Designing a minibinder against a Rhodococcus dimethyladenosine transferase

A phenylalanine stood out at this site, on a greasy helical stretch of the target where side chains from several parts of the binder converged. The target was a dimethyladenosine transferase from an unclassified Rhodococcus, possibly just one domain of it, and the binder was a 63-residue miniprotein. Every structure and every verdict on binding came from computation, with nothing measured.

The target sequence: MNTSITVVDAGGTAVSRQATIAAPAHQIFDLVADPHRRPELDGSGTVRDTPVSGPHRLSTDAVFRVGMRKYRNNYTSTLTVTEFETNQTIEWQHSLGQRWRWEFEPVTPTITRVTETWDYGDAKLPLMLKLFRWPTLNAAAIENTLRELEARFAPGPK

The starting binder: MNKLEKKRTKEAFKFLKERYKETGPSDKKIEFYARLLVKLAKKEGVLDNKEKFKNFLGQFFGR

Computed backbone of the complex, before any changes:
Amino acid sequence: MNTSITVVDAGGTAVSRQATIAAPAHQIFDLVADPHRRPELDGSGTVRDTPVSGPHRLSTDAVFRVGMRKYRNNYTSTLTVTEFETNQTIEWQHSLGQRWRWEFEPVTPTITRVTETWDYGDAKLPLMLKLFRWPTLNAAAIENTLRELEARFAPGPK
Amino acid sequence: MNKLEKKRTKEAFKFLKERYKETGPSDKKIEFYARLLVKLAKKEGVLDNKEKFKNFLGQFFGR
């Protein structure tokens, strides 16, 4: 399947990707607005068993925690919602200061342009993140997430 | 640096080196940032406990 994923220029401390998803904006928004539904976004299974705690629907100032599984240890990150505009925008900030932003723009009533952005301009040790290739790693993670969304909402079998 | 800080620096160096062993920054850069991570961990109060320190390092891989 050809992907609709394109690069968005979001400035020197951000990586951003955009895709056209065959679903109404509210449907995609509601999926992202529930952090417990992250396993539904990752069909590859890398985050399927990641522990999540927090509300099942985010709102401004909501706090949620996400685990990362590794061999013998779990690691947790604390995330705080900094912007929540129903069906339009969700942004949260990592405890280390990076920001994750989702934007949902209706193209038609059944097709949405979705943009995901990672911004490390306010992070602790931003030069370390840049030099240690975090922008490259997170661009790939964003692209994988958008591919999972494309696949989830793709029209039925050809 | 005191003895604990030196130990945590070696742990942070190993953590970063393993992550980047093929295509990462030089060992000199990794050592420099391992020391900065220890300074930040001390400021955050997580230097004394090994499991809290490991969680602090791992947070850099969270989404």
């Amino acid at each position: 399947m050809n992907t609709s994923i394109t690069v968005v220029d979001a400035g020197g401390t951000a990586v951003s990707r955009q895709a056209t998803i065959a679903a109404p904006a509210h449907q995609i928004f509601d999926l992202v607005a529930d952090p417990h539904r992250r396993p539904e976004l990752d069909g590859s299974g890398t985050v399927r068993d990641t522990p999540v705690s927090g509300p099942h629907r985010l709102s401004t100032d909501a706090v949620f925690r996400v685990g990362m599984r590794k061999y013998r240890n779990n690691y947790t990150s604390t995330l705080t919602v900094t912007e929540f505009e129903t069906n339009q925008t969700i942004e949260w900030q990592h405890s280390l200061g990076q920001r994750w932003r989702w934007e949902f723009e209706p193209v038609t009533p059944t097709i949405t342009r979705v943009t995901e952005t990672w911004d490390y301009g306010d992070a602790k040790l931003p030069l370390m993140l840049k030099l240690f290739r975090w922008p490259t790693l997170n661009a790939a993670a964003i692209e994988n997430t958008l591919r999972e969304l494309e696949a989830r909402f793709a029209p039925g079998p050809k | 640096m005191n003895k604990l800080e030196k130990k945590r620096t070696k742990e942070a160096f190993k953590f970063l080196k393993e992550r980047y062993k093929e295509t990462g920054p030089s060992d000199k850069k990794i050592e420099f940032y391992a020391r900065l991570l220890v300074k930040l961990a001390k400021k955050e109060g997580v230097l004394d406990n090994k499991e809290k320190f490991k969680n602090f390092l791992g947070q850099f891989f969270g989404r």

That phenylalanine was the target's F132, and in the starting model the binder's L16, Y20, P25, I30 and Y33 gathered around it. The binder's second helix ran along the target's K124, L125 and M128, while its third helix and tail reached toward the strands bearing Y75, H94 and W100. A script chose the swaps, and each mutant was built on the best design so far, the incumbent, and compared with it.

Mutant 1. The predicted interaction between the target and the L16R/F60I variant suffered badly. The binder's L16 had rested against the target's F132, and its F60 had nestled among L96, M128, L129 and W134. Afterwards, no reliable pose emerged. A charge beside an aromatic patch and a smaller side chain in a hydrophobic pocket were both plausible culprits, but the pair could not be separated.

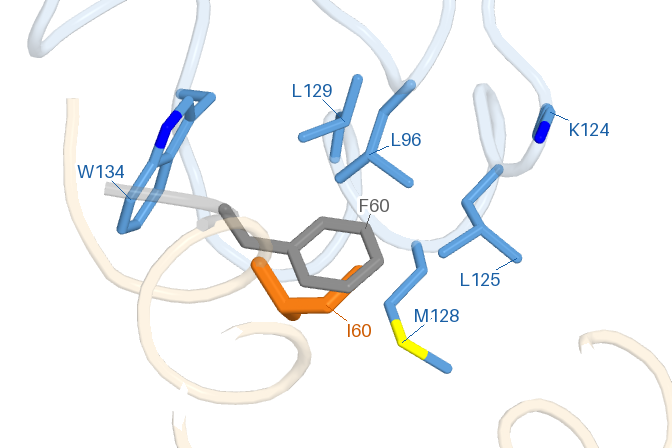
F60I near the target's L96, M128, L129 and W134, with the old side chain gray, the new one orange and target residues blue. The close-ups each come from a single predicted structure, whose polar contacts are dashed; a bond that most other predictions lack is treated as absent in the text.

Mutant 2. The computed outcome of G58P was a loss of binding. G58, in the binder's third helix, had only grazed the target's Y75, and the proline version could not be placed with confidence. Proline lacks a backbone amide hydrogen, so it may have distorted the helix just ahead of Q59 and F60.

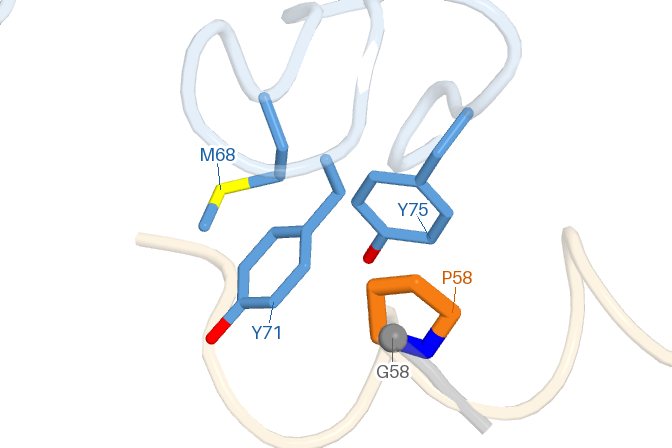
G58P with the target's M68, Y71 and Y75.

Mutant 3. Modelling F56M suggested much better binding, and it became the incumbent. Both side chains at this third-helix position merely brushed the target's L96. The changes lay elsewhere: the binder's E18, R19 and Y20 picked up contacts with the target's Y71, W134 and R133 respectively, while N55 left Y75 and R63 lost a backbone hydrogen bond to W100. Perhaps flexible methionine let the helices settle differently, since its own contact explained little.

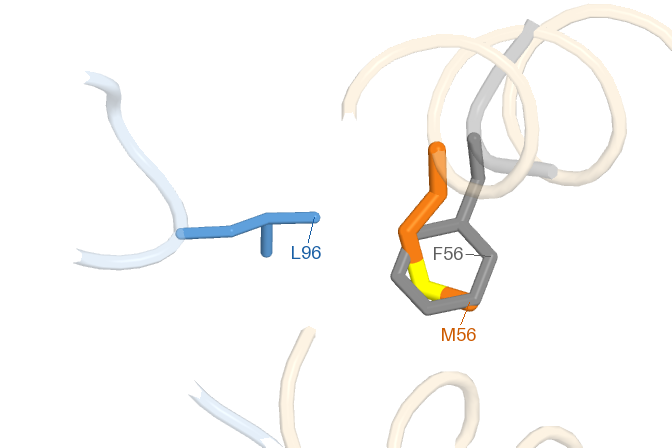
F56M beside the target's L96.

Mutant 4. Given L37M/Q59E, the binder was expected to bind far worse. Its L37 had lain against the target's L125 and M128, and its Q59 had hydrogen-bonded to S95 and the backbone of T76. The mutant had no convincing pose. Glutamate cannot donate a hydrogen bond as glutamine does, which may have mattered, although the methionine could also have been responsible.

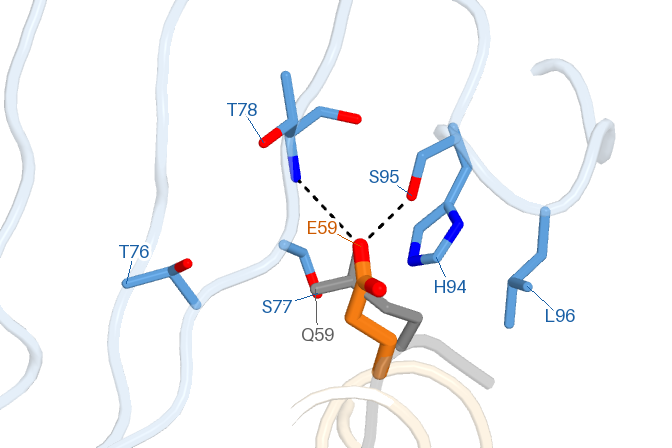
Q59E among the target's T76, S77, S95 and L96.

Mutant 5. F60M in the binder was predicted to bind far more poorly than the incumbent. The ring that had sat among the target's L96, M128, L129 and W134 was gone, and so was any dependable pose. Methionine is hydrophobic too, so I inferred that this pocket favored a broad, rigid aromatic ring. That also fitted the earlier mutant containing isoleucine here.

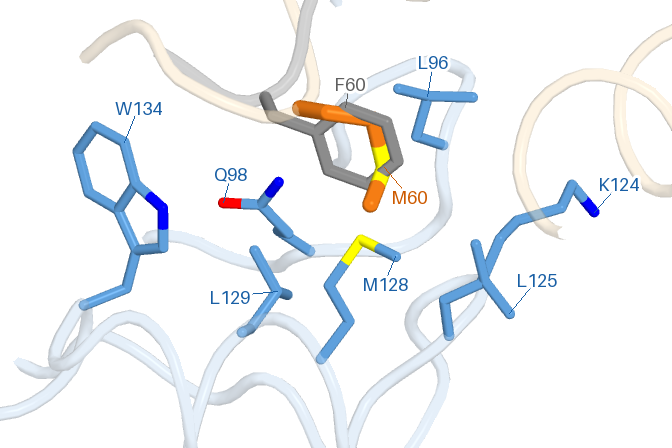
F60M with the target's L96, M128, L129 and W134.

Mutant 6. For the G62D/R63N variant, the modelled interaction suffered severely. In the incumbent, the binder's terminal R63 formed salt bridges with the target's D42 and E116, lay against W100 and hydrogen-bonded to T145. Asparagine only skimmed W100 and its surroundings. D62 met the target's M68, without glycine's backbone hydrogen bond to H94. The tail seemed to have lost its anchorage, through either swap or both.

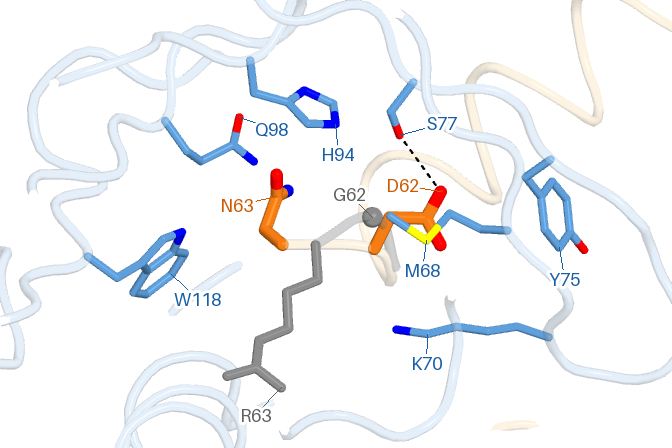
G62D/R63N near the target's M68, H94, Q98 and W118, with the old binder laid onto the new pose.

Mutant 7. The predicted outcome of G58H was a large loss of binding. Histidine leaned on the target's Y75, which glycine had hardly reached. However, the binder's E18 left Y71, and F60 lost its backbone hydrogen bond to W134. A local gain had apparently come with an unfavorable shift elsewhere in this version of the binder.

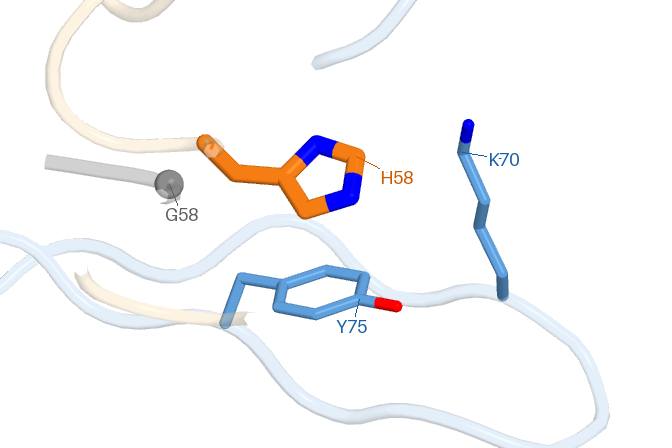
G58H beside the target's K70 and Y75.

Mutant 8. Calculations on I30V suggested better binding, and it took over as incumbent, with M56 retained. Valine, in the binder's second helix, kept isoleucine's contact with the target's F132, and the binder's L16 now reached M128 as well. Trimming one carbon may have let the binder close more snugly around that hydrophobic stretch.

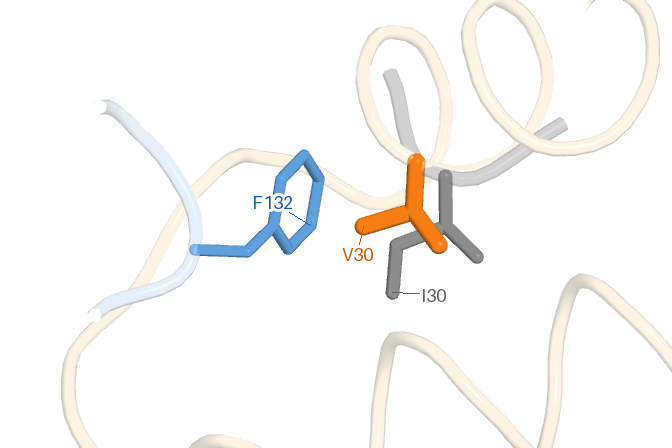
I30V beside the target's F132.

Mutant 9. With R63L, the binder was expected to bind worse. Leucine touched the target's S44, giving up arginine's salt bridge to E116, hydrogen bond to T145 and contact with W100. The binder's F61 also came away from W134. A new hydrogen bond from its K54 to the target's N73 apparently could not make up for the missing charge and reach.

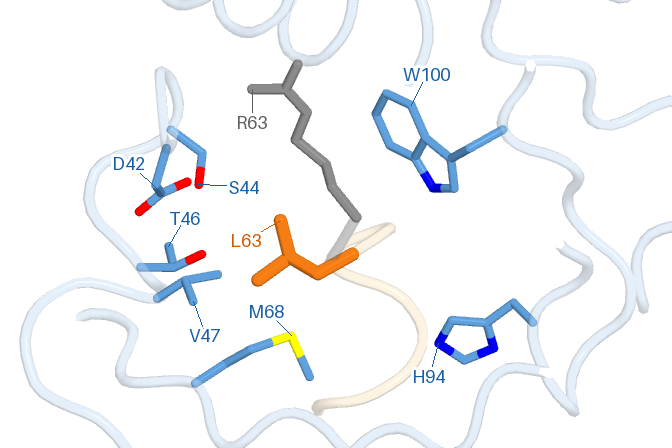
R63L with the target's D42, S44, H94 and W100.

Mutant 10. G58H/R63N made for a far poorer predicted binder than the incumbent. H58 again rested on the target's Y75, while N63 made only glancing contact with M68, W100 and N138, and the salt bridge to E116 vanished. Both swaps had appeared in weaker mutants already, so I could not assign the blame to one.

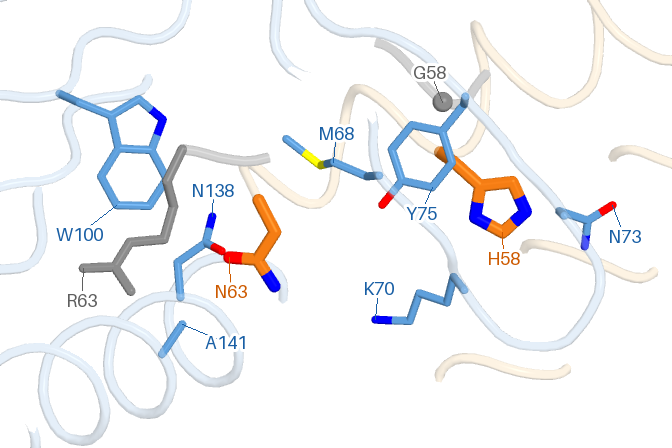
G58H/R63N near the target's M68, Y75, W100 and N138.

Mutant 11. The computed interaction between the target and the K29I/G58H variant benefited, and both swaps joined M56 and V30 in the incumbent. Position 29, in the binder's second helix, hardly reached the target's L131 with either side chain. H58 now lay against K70 as well as Y75, and the binder's P25 and F61 gained contacts with the target's L131 and L137 respectively, though E18 lost Y71. Histidine had fared badly before, so its value seemed to depend on context, perhaps on I29, V30 or both. K29I was never tried alone.

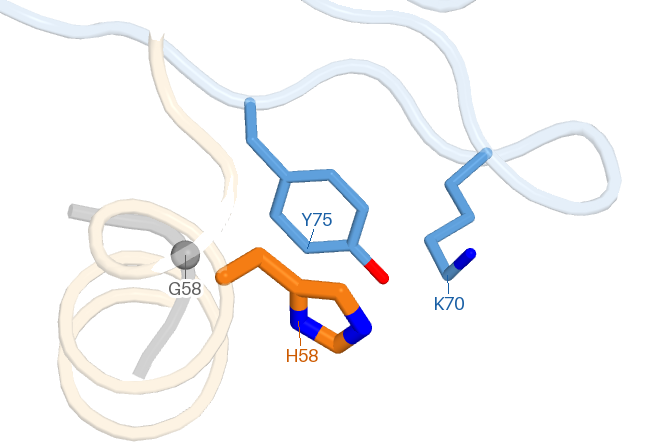
G58H with the target's K70 and Y75.

Mutant 12. The modelled outcome of R63E was a steep loss of binding. The binder's arginine had paired with the target's E116, and with glutamate no trustworthy pose remained. Reversing the charge presumably turned attraction into repulsion in a region that also held the target's D42.

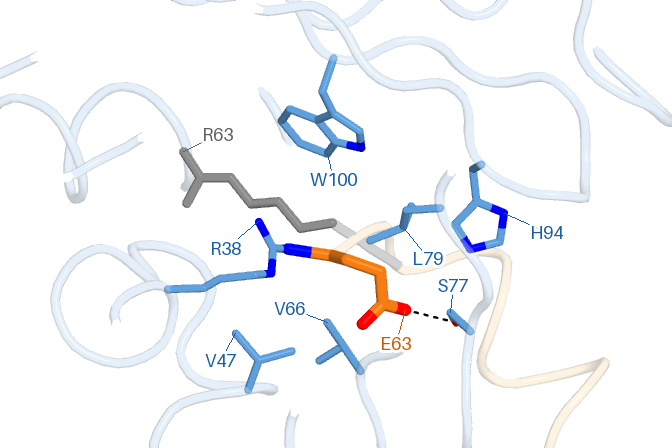
R63E with the target's R38, H94 and W100.

Mutant 13. Evaluating L40I/M56Q suggested much poorer binding. The binder's residue 40 shifted from the target's K124 to L125, and Q56 had no lasting contact with the target. Backbone hydrogen bonds from the binder's F60 to Q98 and from G62 to H94 disappeared, as did L16's contact with M128. Either a branched side chain in the second helix or a polar one in the third might have unsettled the fit.

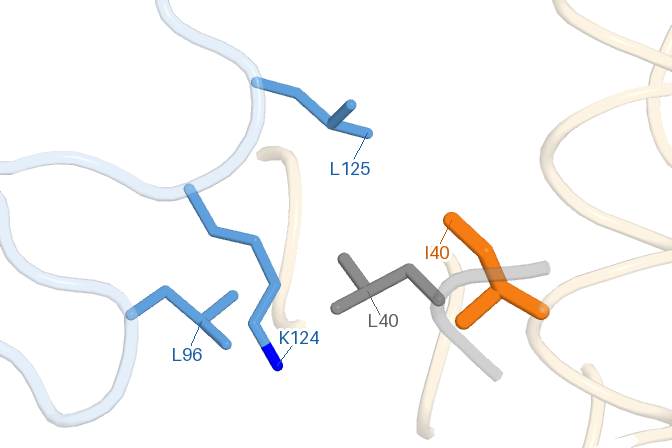
L40I near the target's L96, K124 and L125.

Mutant 14. Given R63F, the binder was predicted to bind worse. Phenylalanine kept contact with the target's W100 and also lay against R38, D42 and V47, but it could neither pair with E116 nor hydrogen-bond through its side chain to T145. As with leucine, hydrophobic bulk seemed only a partial substitute for arginine.

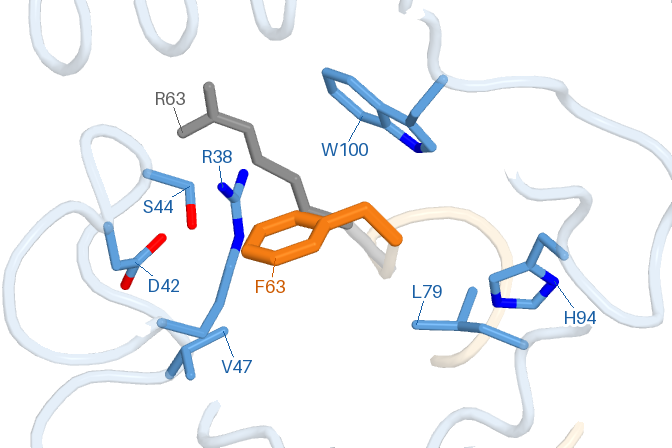
R63F among the target's R38, D42, V47 and W100.

Mutant 15. R63T in the binder was expected to fall far below the incumbent. Threonine just grazed the target's R38, V66, M68 and S77, keeping none of arginine's interactions. Nearby, the binder's Q59 traded its hydrogen bond to S95 for contacts with H94, and G62 let go of H94. A short, neutral side chain probably could not hold the tail in place.

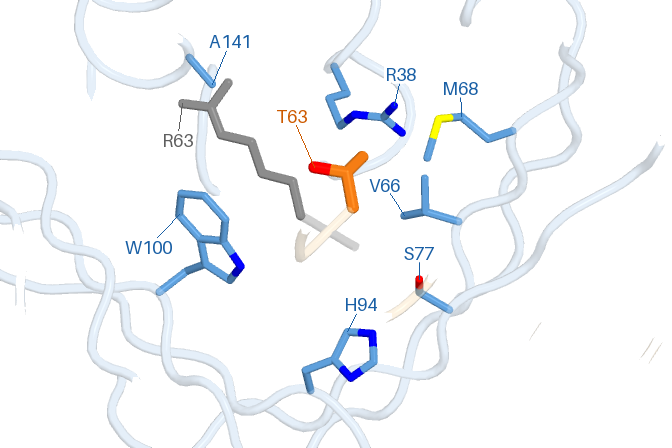
R63T with the target's R38, V66, M68 and S77.

Mutant 16. For the F61W variant, the predicted interaction suffered. The binder's F61, in the third helix, had lain against the target's W134 and L137. Tryptophan kept L137 but exchanged W134 for M68, while the binder's L16 picked up W134. The larger ring may have fitted poorly in phenylalanine's place.

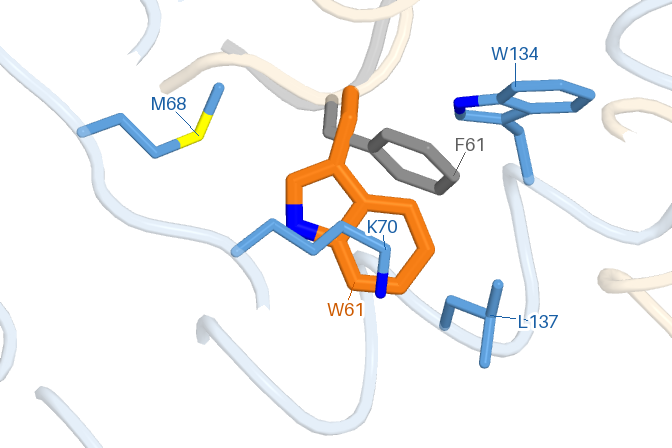
F61W with the target's M68, W134 and L137.

The best design was therefore mutant 11, carrying K29I/I30V/F56M/G58H. It had a confidently modelled interface and was predicted to bind far better than the start.

Its sequence: MNKLEKKRTKEAFKFLKERYKETGPSDKIVEFYARLLVKLAKKEGVLDNKEKFKNMLHQFFGR

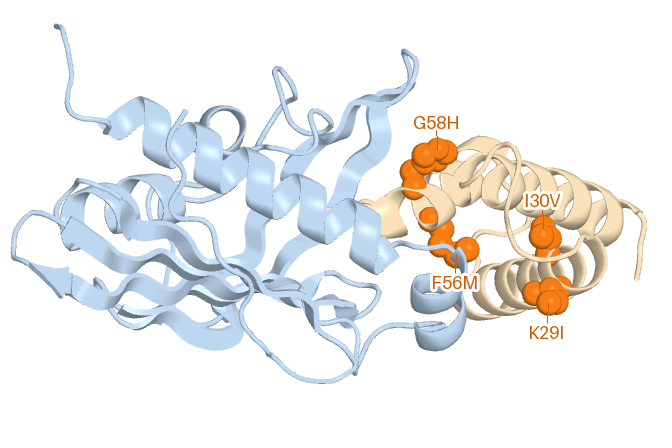
The final complex, with the target pale blue, the binder pale orange and side chains that differ from the start as orange spheres.

So what did this target want? The predictions favored a hydrophobic cradle for its L125, M128, L131 and F132, supplied by the binder's L16, Y20, P25, V30, Y33, L36 and L37, with valine preferred to isoleucine at 30. They favored phenylalanine at binder position 60, in the pocket between the target's L96, M128, L129 and W134, and another at 61, against W134 and L137. At 63 they favored arginine over every replacement tried, probably because it could lie along the target's W100 while reaching E116 and T145.

The binder's Q59 supplied hydrogen bonds to the target's T76 and S95, though it was never changed alone. Methionine was preferred to phenylalanine at 56 despite little direct contact, and histidine at 58 came out ahead only in the company of I29 and V30. The predictions argued against proline at 58, a nonaromatic residue at 60, a larger ring at 61 and, above all, a short polar or acidic residue at 63.